The target is a ubiquitin-like domain-containing protein from Megamimivirinae.

Target sequence: MERGVDVVIVTKAKQVDFYFDNKTRVHELKQKIMSLSWIYPHEQKLGVVSDNRPPFIISPYFSNITIEEAGIRRGDRIYVVRR

Starting minibinder sequence: MRRLFRRVFREFIRFVLYMFTDDPDKPVDDVEIPPEQLEVYIGLFRASVRSAIRRLKAAARAAGAPQSVFEDLEALAERMIRAGRRQLRRNVRR

Structure prediction before any mutation:
């Protein structure tokens, strides 16, 4: 049973492989992205691209759900843009 | 096939542009991209197209499709990525 997932965080400056525990909450994900990109969490828009499923956005209304509940899976690419 | 191209292209270009704007009624040509984010938008569009093409190839392989189908899917992906790049460059704030 997998405890977490490796994902690729894609910003304008770089692409970084990162591991997150499945219980990581979306707001915690956004904090990490802020440390990589200098984009405040409330300015972040996150697009998720998967190999096996249609791409989707992470709803701004669901910051307290886990990344597992948000639908993030191993190998997903998380694209970060500033609103 | 042209209908498929147009439908899939519109779906993904709208996904990329309207996902990052709060105005779903804004015409595609009126959506503005900050110049410094253009490459992220292009990357997201390319990745979305590539993901869809990989899924279509997997389905074609399971169905026993001839090699020409895989070649056609690859050509479709390249045409879409070029068209998407052109559209996104037009969306850059002047």
């Amino acid at each position: 049973m997998e405890r977490g997932v490796d994902v690729v965080i894609v910003t304008k400056a770089k692409q970084v492989d990162f591991y997150f525990d499945n219980k990581t909450r979306v707001h915690e994900l956004k904090q990490k992205i802020m440390s990589l990109s200098w984009i405040y969490p409330h300015e972040q828009k996150l697009g998720v691209v998967s190999d096996n499923r249609p791409p989707f956005i992470i709803s701004p209304y669901f910051s307290n759900i886990t990344i597992e509940e948000a639908g993030i899976r191993r190998g997903d690419r998380i694209y970060v843009v500033r609103r | 096939m042209r209908r498929l191209f147009r439908r899939v292209f519109r779906e993904f270009i709208r996904f990329v542009l309207y996902m990052f704007t709060d105005d779903p009624d804004k015409p595609v040509d009126d959506v503005e991209i900050p110049p410094e984010q253009l490459e992220v938008y292009i990357g997201l569009f390319r990745a979305s197209v590539r993901s869809a093409i990989r899924r279509l190839k997997a389905a074609a392989r399971a169905a026993g499709a001839p090699q020409s189908v895989f070649e056609d899917l690859e050509a479709l992906a390249e045409r879409m990525i070029r068209a998407g790049r052109r559209q996104l460059r037009r969306n850059v704030r002047r």

All structures and effects on binding described here are computed predictions, and none was measured in an experiment.

## Mutant 1: Q37D

Gln37, in the binder's second helix, rests against target Val81 and Arg82 and hydrogen bonds to the Arg82 backbone. Aspartate here is expected to enhance affinity, and this mutant becomes the current lead.

Asp37 only grazes target Lys12, Val81 and Arg82, while binder Val40 gains contact with target Tyr79. A negative charge near two basic residues may outweigh the lost hydrogen bond.

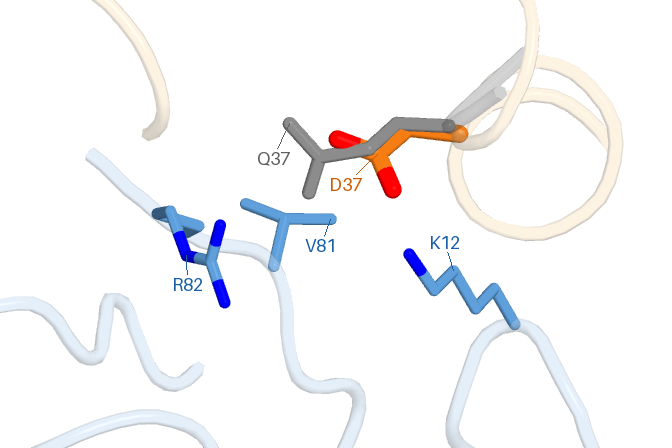
Q37D near target Lys12, Val81 and Arg82, with the old side chain in gray, the new one in orange and target residues in blue. Only one of the repeated predictions is pictured each time, with dashes for its possible hydrogen bonds; the text goes by what most predictions agree on, which may be fewer bonds.

## Mutant 2: R55N

Farther along helix 2, binder Arg55 lies against target loop residues Asn52 and Arg53 and hydrogen bonds to the latter's backbone. The prediction for asparagine is reduced affinity.

Asn55 retains only the Asn52 contact, although binder Ser51 gains a hydrogen bond to the backbone of target Asp51. Asparagine is probably too short to reach Arg53.

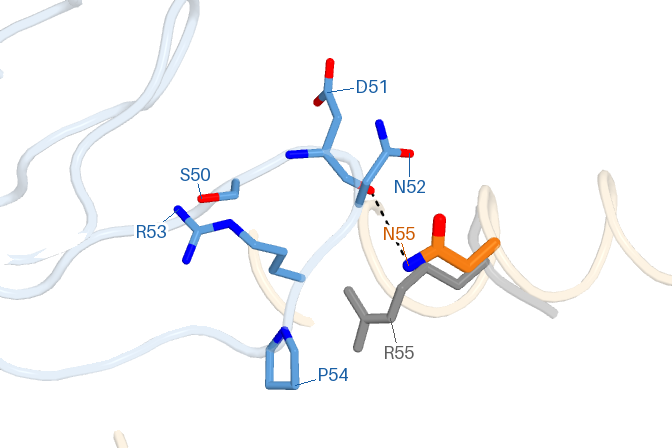
R55N beside the target loop from Ser50 to Pro54.

## Mutant 3: L44I

Binder Leu44, in helix 2, sits against Tyr79 on a target strand. Changing it to its isomer isoleucine is expected to reduce affinity sharply.

The binder can no longer be placed reliably, so its new contacts are unknown. Isoleucine branches closer to the backbone, which may fit poorly against the tyrosine ring.

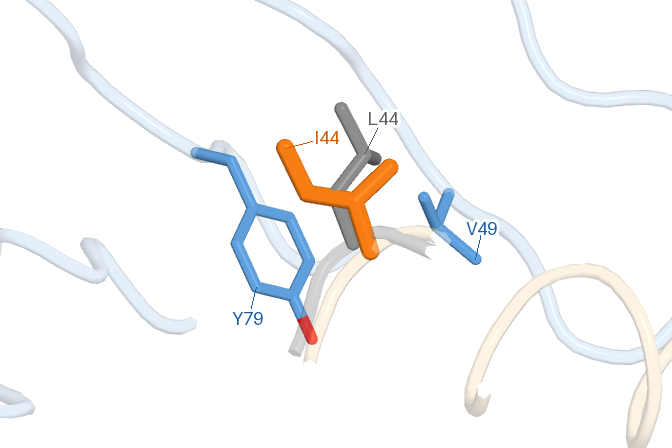
L44I with target Val49 and Tyr79.

## Mutant 4: F20Y

This substitution adds a hydroxyl to binder Phe20, a helix 1 residue that brushes target Lys45. Affinity is expected to fall.

Tyr20 makes only glancing contact with target Lys45 and Arg82. The hydroxyl may be partly shielded from water without gaining a hydrogen bond in return.

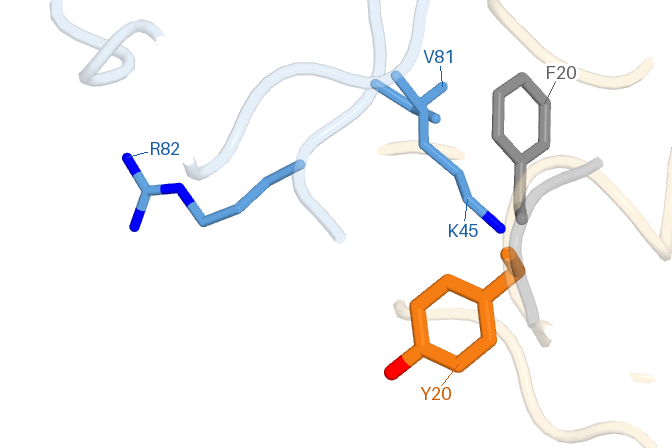
F20Y with target Lys45, Val81 and Arg82.

## Mutant 5: V40W+R55W

Two tryptophans enter helix 2, replacing Val40, which contacts target Lys12, Tyr79 and Val81, and Arg55, which contacts target Asn52 and Arg53. Together they are expected to reduce affinity greatly.

No dependable model of the complex emerges. Crowding at position 40 or loss of the arginine could be responsible, and this mutant cannot separate the two.

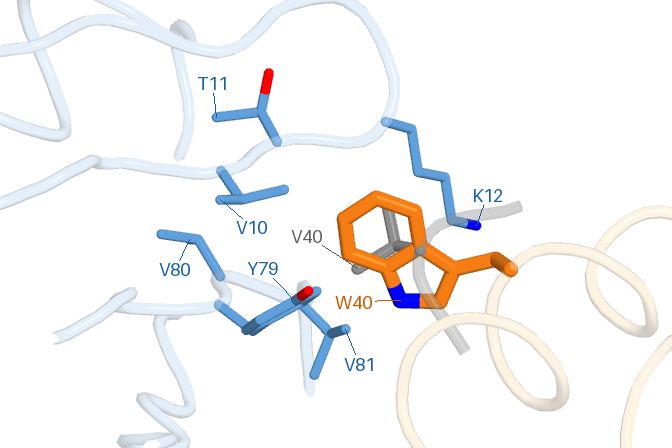
V40W with target Val10 to Lys12 and Tyr79 to Val81.

## Mutant 6: R55K

Lysine preserves the positive charge of binder Arg55, the partner of target Asn52 and Arg53. A large reduction in affinity is predicted.

The binding arrangement becomes uncertain. Charge alone seems insufficient here, perhaps because arginine's flat guanidinium group offers packing and hydrogen bonding that an amine cannot reproduce.

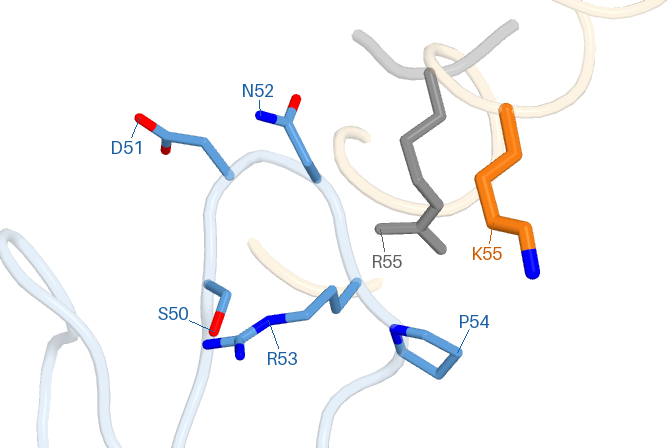
R55K alongside target residues Ser50 to Pro54.

## Mutant 7: T21D

Thr21, in the binder loop after helix 1, lightly touches target Lys45. Aspartate in its place is expected to reduce affinity severely.

The mutant has no trustworthy placement on the target, and threonine's faint contact does not explain so large an effect. Putting an acid near a lysine does not guarantee a useful salt bridge.

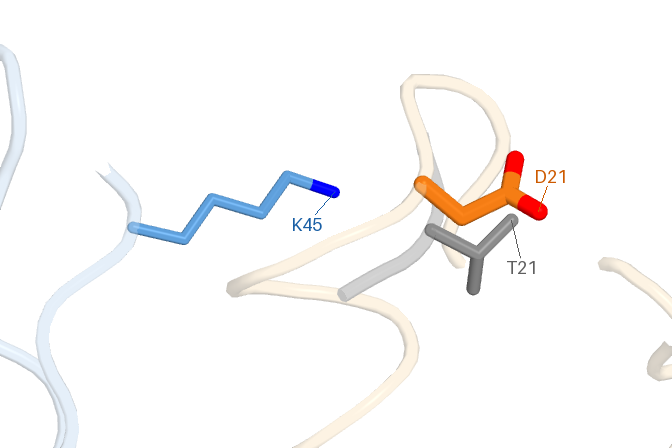
T21D overlaid on the current lead's pose, with target Lys45.

## Mutant 8: F20Q

Binder Phe20, in marginal contact with target Lys45, becomes a flexible, polar glutamine. Predicted affinity drops steeply.

How this mutant would dock is unresolved. Taken with the tyrosine result, the drop suggests that position 20 tolerates polar groups poorly.

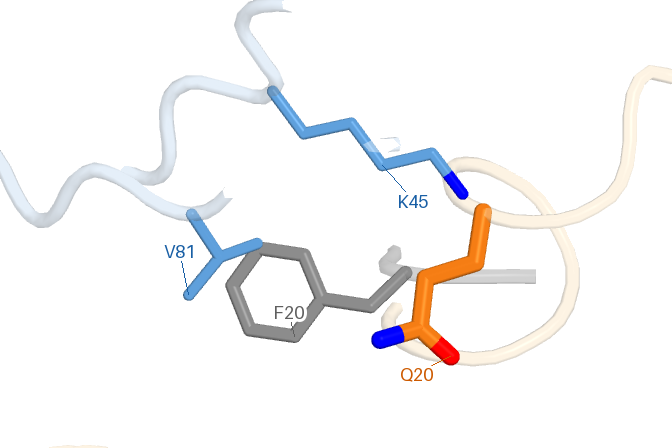
F20Q superimposed on the current lead's pose, with target Lys45 and Val81.

## Mutant 9: R55H

Histidine replaces binder Arg55, which reaches past target Asn52 to the backbone of Arg53. The substitution is expected to reduce affinity.

His55 merely skims Asn52. Binder Arg54 gains packing against target Asp51, but binder Tyr41 loses its contact with target Val81. Like asparagine, histidine probably lacks the reach that this loop requires.

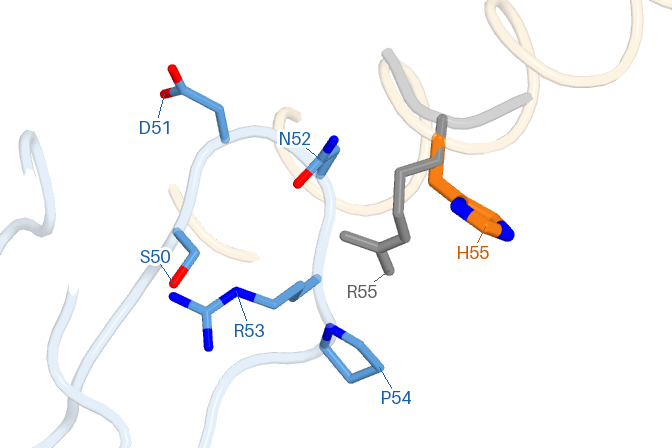
R55H next to the target's Ser50 to Pro54 loop.

## Mutant 10: F20P

Proline takes the place of binder Phe20, at the edge of contact with target Lys45. Much lower affinity is expected.

The modelled complex is too uncertain to interpret. Proline lacks a backbone amide hydrogen and may distort the end of helix 1.

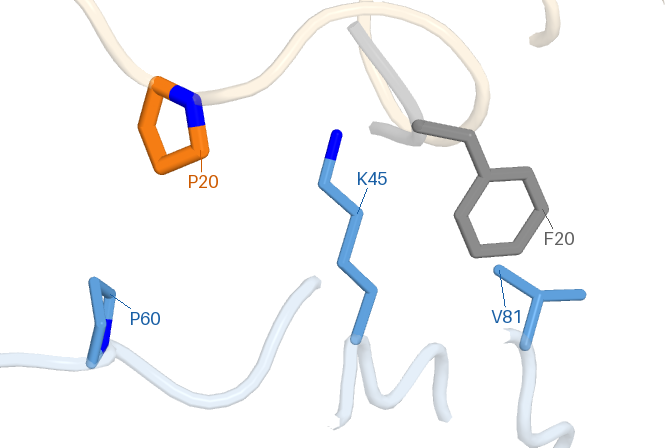
F20P laid onto the current lead's pose, with target Lys45, Pro60 and Val81.

## Mutant 11: V40Y+S51A

In helix 2, binder Val40 meets target Lys12, Tyr79 and Val81, while binder Ser51 hydrogen bonds to the backbone of target Ser50. Substituting tyrosine and alanine, respectively, is expected to enhance affinity, and both join Q37D in the current lead.

Tyr40 keeps valine's partners, adds target Val10 and Thr11, and hydrogen bonds to the backbones of target Val10 and Val80. Ala51 gives up serine's bond and only brushes target Val49, Ser50 and Asp51. Elsewhere, binder Asp37 forms a salt bridge with target Lys12, and binder Phe15 gains target Gly47 and Val49 as binder Ala47 loses Val49. Tyrosine's ability to link two strands is a plausible explanation, though neither substitution is tested alone.

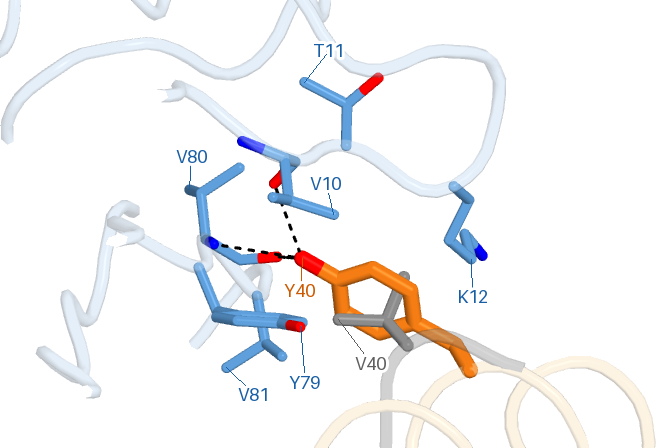
V40Y among target Val10, Thr11, Lys12, Tyr79, Val80 and Val81.

## Mutant 12: F20M+L44R

Binder Phe20, now without a consistent target contact, becomes methionine, and binder Leu44, against target Tyr79, becomes arginine. The pair is expected to reduce affinity drastically.

No reliable binding geometry is found. Burying a charge beside Tyr79 could be costly, but a contribution from methionine cannot be excluded.

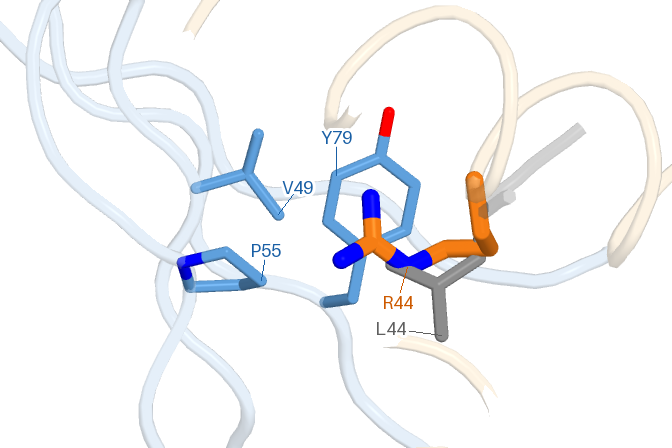
L44R with target Val49, Pro55 and Tyr79.

## Mutant 13: E11R+L44F

Binder Glu11, which grazes target Pro54 from helix 1, becomes arginine, while phenylalanine replaces binder Leu44 at target Tyr79. Expected affinity falls below that of the current lead.

Arg11 finds no lasting partner on the target. Phe44 contacts target Val49 and Tyr79, but binder Phe15 loses target Gly47 and Val49, and binder Tyr40 loses target Val81. The larger ring may displace its neighbors, although the charge reversal could also matter.

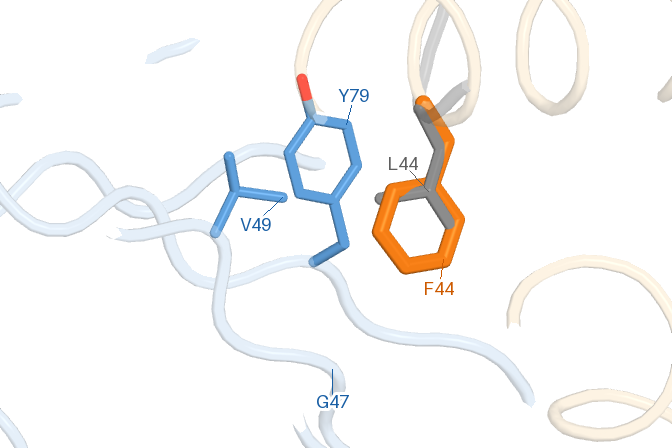
L44F with target Gly47, Val49 and Tyr79.

## Mutant 14: Y18D

Binder Tyr18, in helix 1, hydrogen bonds through its backbone to target Lys45. Aspartate is expected to enhance affinity and is carried into the current lead.

The backbone bond persists, and binder Met19 gains contact with Lys45. Asp18 shows no salt bridge, but its charge may favor the approach of the lysine.

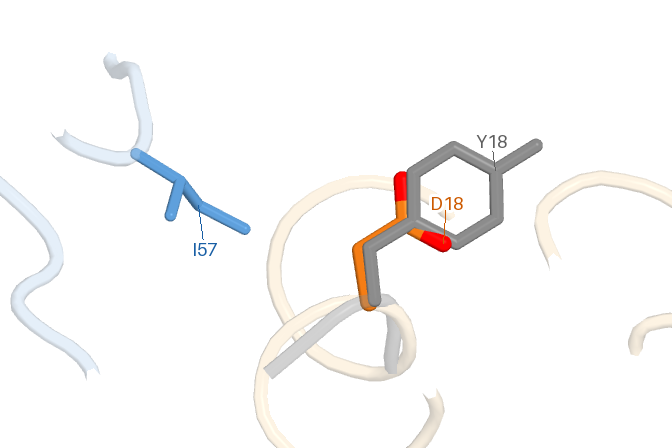
Y18D with target Ile57.

## Mutant 15: F20V

Binder Phe20, still lacking a regular partner on the target, shrinks to valine. The prediction is enhanced affinity, so the current lead takes on Val20.

Valine makes no persistent target contact either, leaving the gain unexplained by contacts. A small nonpolar residue may help this end of helix 1 settle. That fits the tyrosine, glutamine and proline results, although those come from an earlier lead.

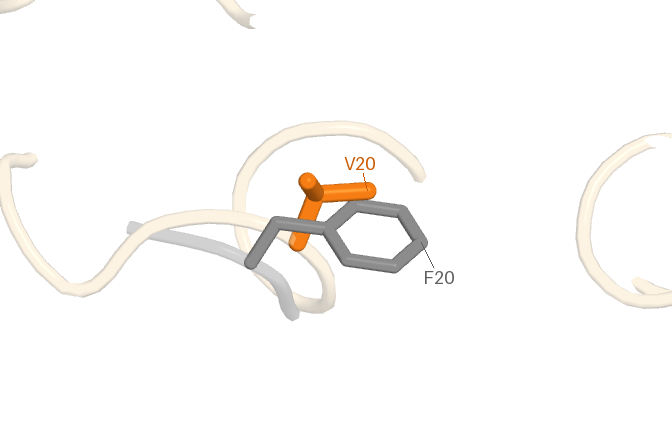
F20V, with no target residue close enough to be drawn.

## Mutant 16: M80L

Binder Met80 lies in helix 3 and has no sustained contact with the target. Leucine is expected to leave affinity essentially unchanged, and it is not adopted.

Leu80 likewise stays out of the interface, where exchanging similar hydrophobic residues would be more likely to matter.

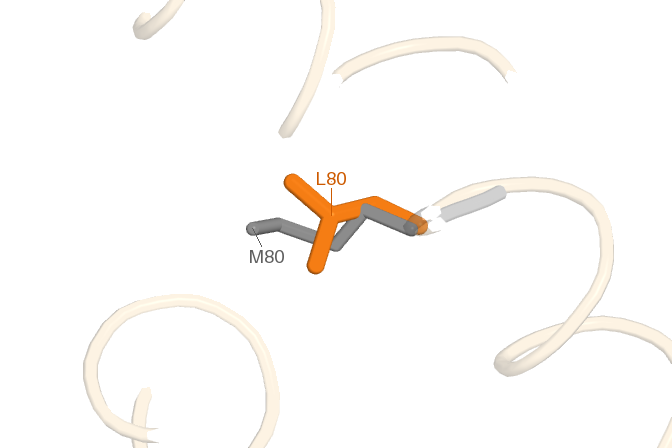
M80L, with no target residue near enough to show.

## The final design

The best design overall is mutant 15, which carries Y18D+F20V+Q37D+V40Y+S51A. Together these substitutions are expected to enhance affinity greatly over the starting design, and the interface is modelled with confidence.

Final sequence: MRRLFRRVFREFIRFVLDMVTDDPDKPVDDVEIPPEDLEYYIGLFRASVRAAIRRLKAAARAAGAPQSVFEDLEALAERMIRAGRRQLRRNVRR

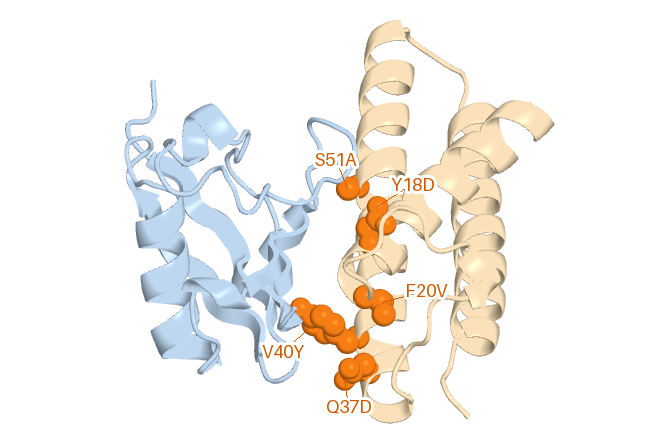
The final complex, with the target in pale blue, the binder in pale orange and side chains that differ from the start as orange spheres.

## What this target wants from a binder

The predictions favor a hydrophobic center built from two binder helices. From helix 1, Phe12 and Phe15 cover target Pro55, with Phe15 extending to Gly47, Val49, Phe56 and Ile57. Binder Met19 spans target Lys45 to Gly47, Ile57, Tyr79 and Val81. From helix 2, Leu44 and Ala47 meet target Tyr79, and Tyr41 meets target Val81. Leucine is the preferred residue among those tried at 44. Tyrosine at 40, introduced together with alanine at 51, combines ring packing with hydrogen bonds to the target backbone.

Around this center, the predictions favor well-placed charges. Binder Asp37, Asp22 and Arg54 form salt bridges with target Lys12, Lys45 and Asp51, respectively, and the backbones of binder Asp18 and Thr21 also engage that same Lys45. At binder position 55, arginine lies along target Asp51 to Arg53 and is preferred over asparagine, histidine and even lysine.

The predictions also argue against isoleucine at binder position 44, aspartate at 21, and tyrosine, glutamine or proline at 20, where valine is favored. Arginine or phenylalanine at 44 and tryptophan at 40 or 55 deserve caution too, although the evidence against them comes only from double mutants.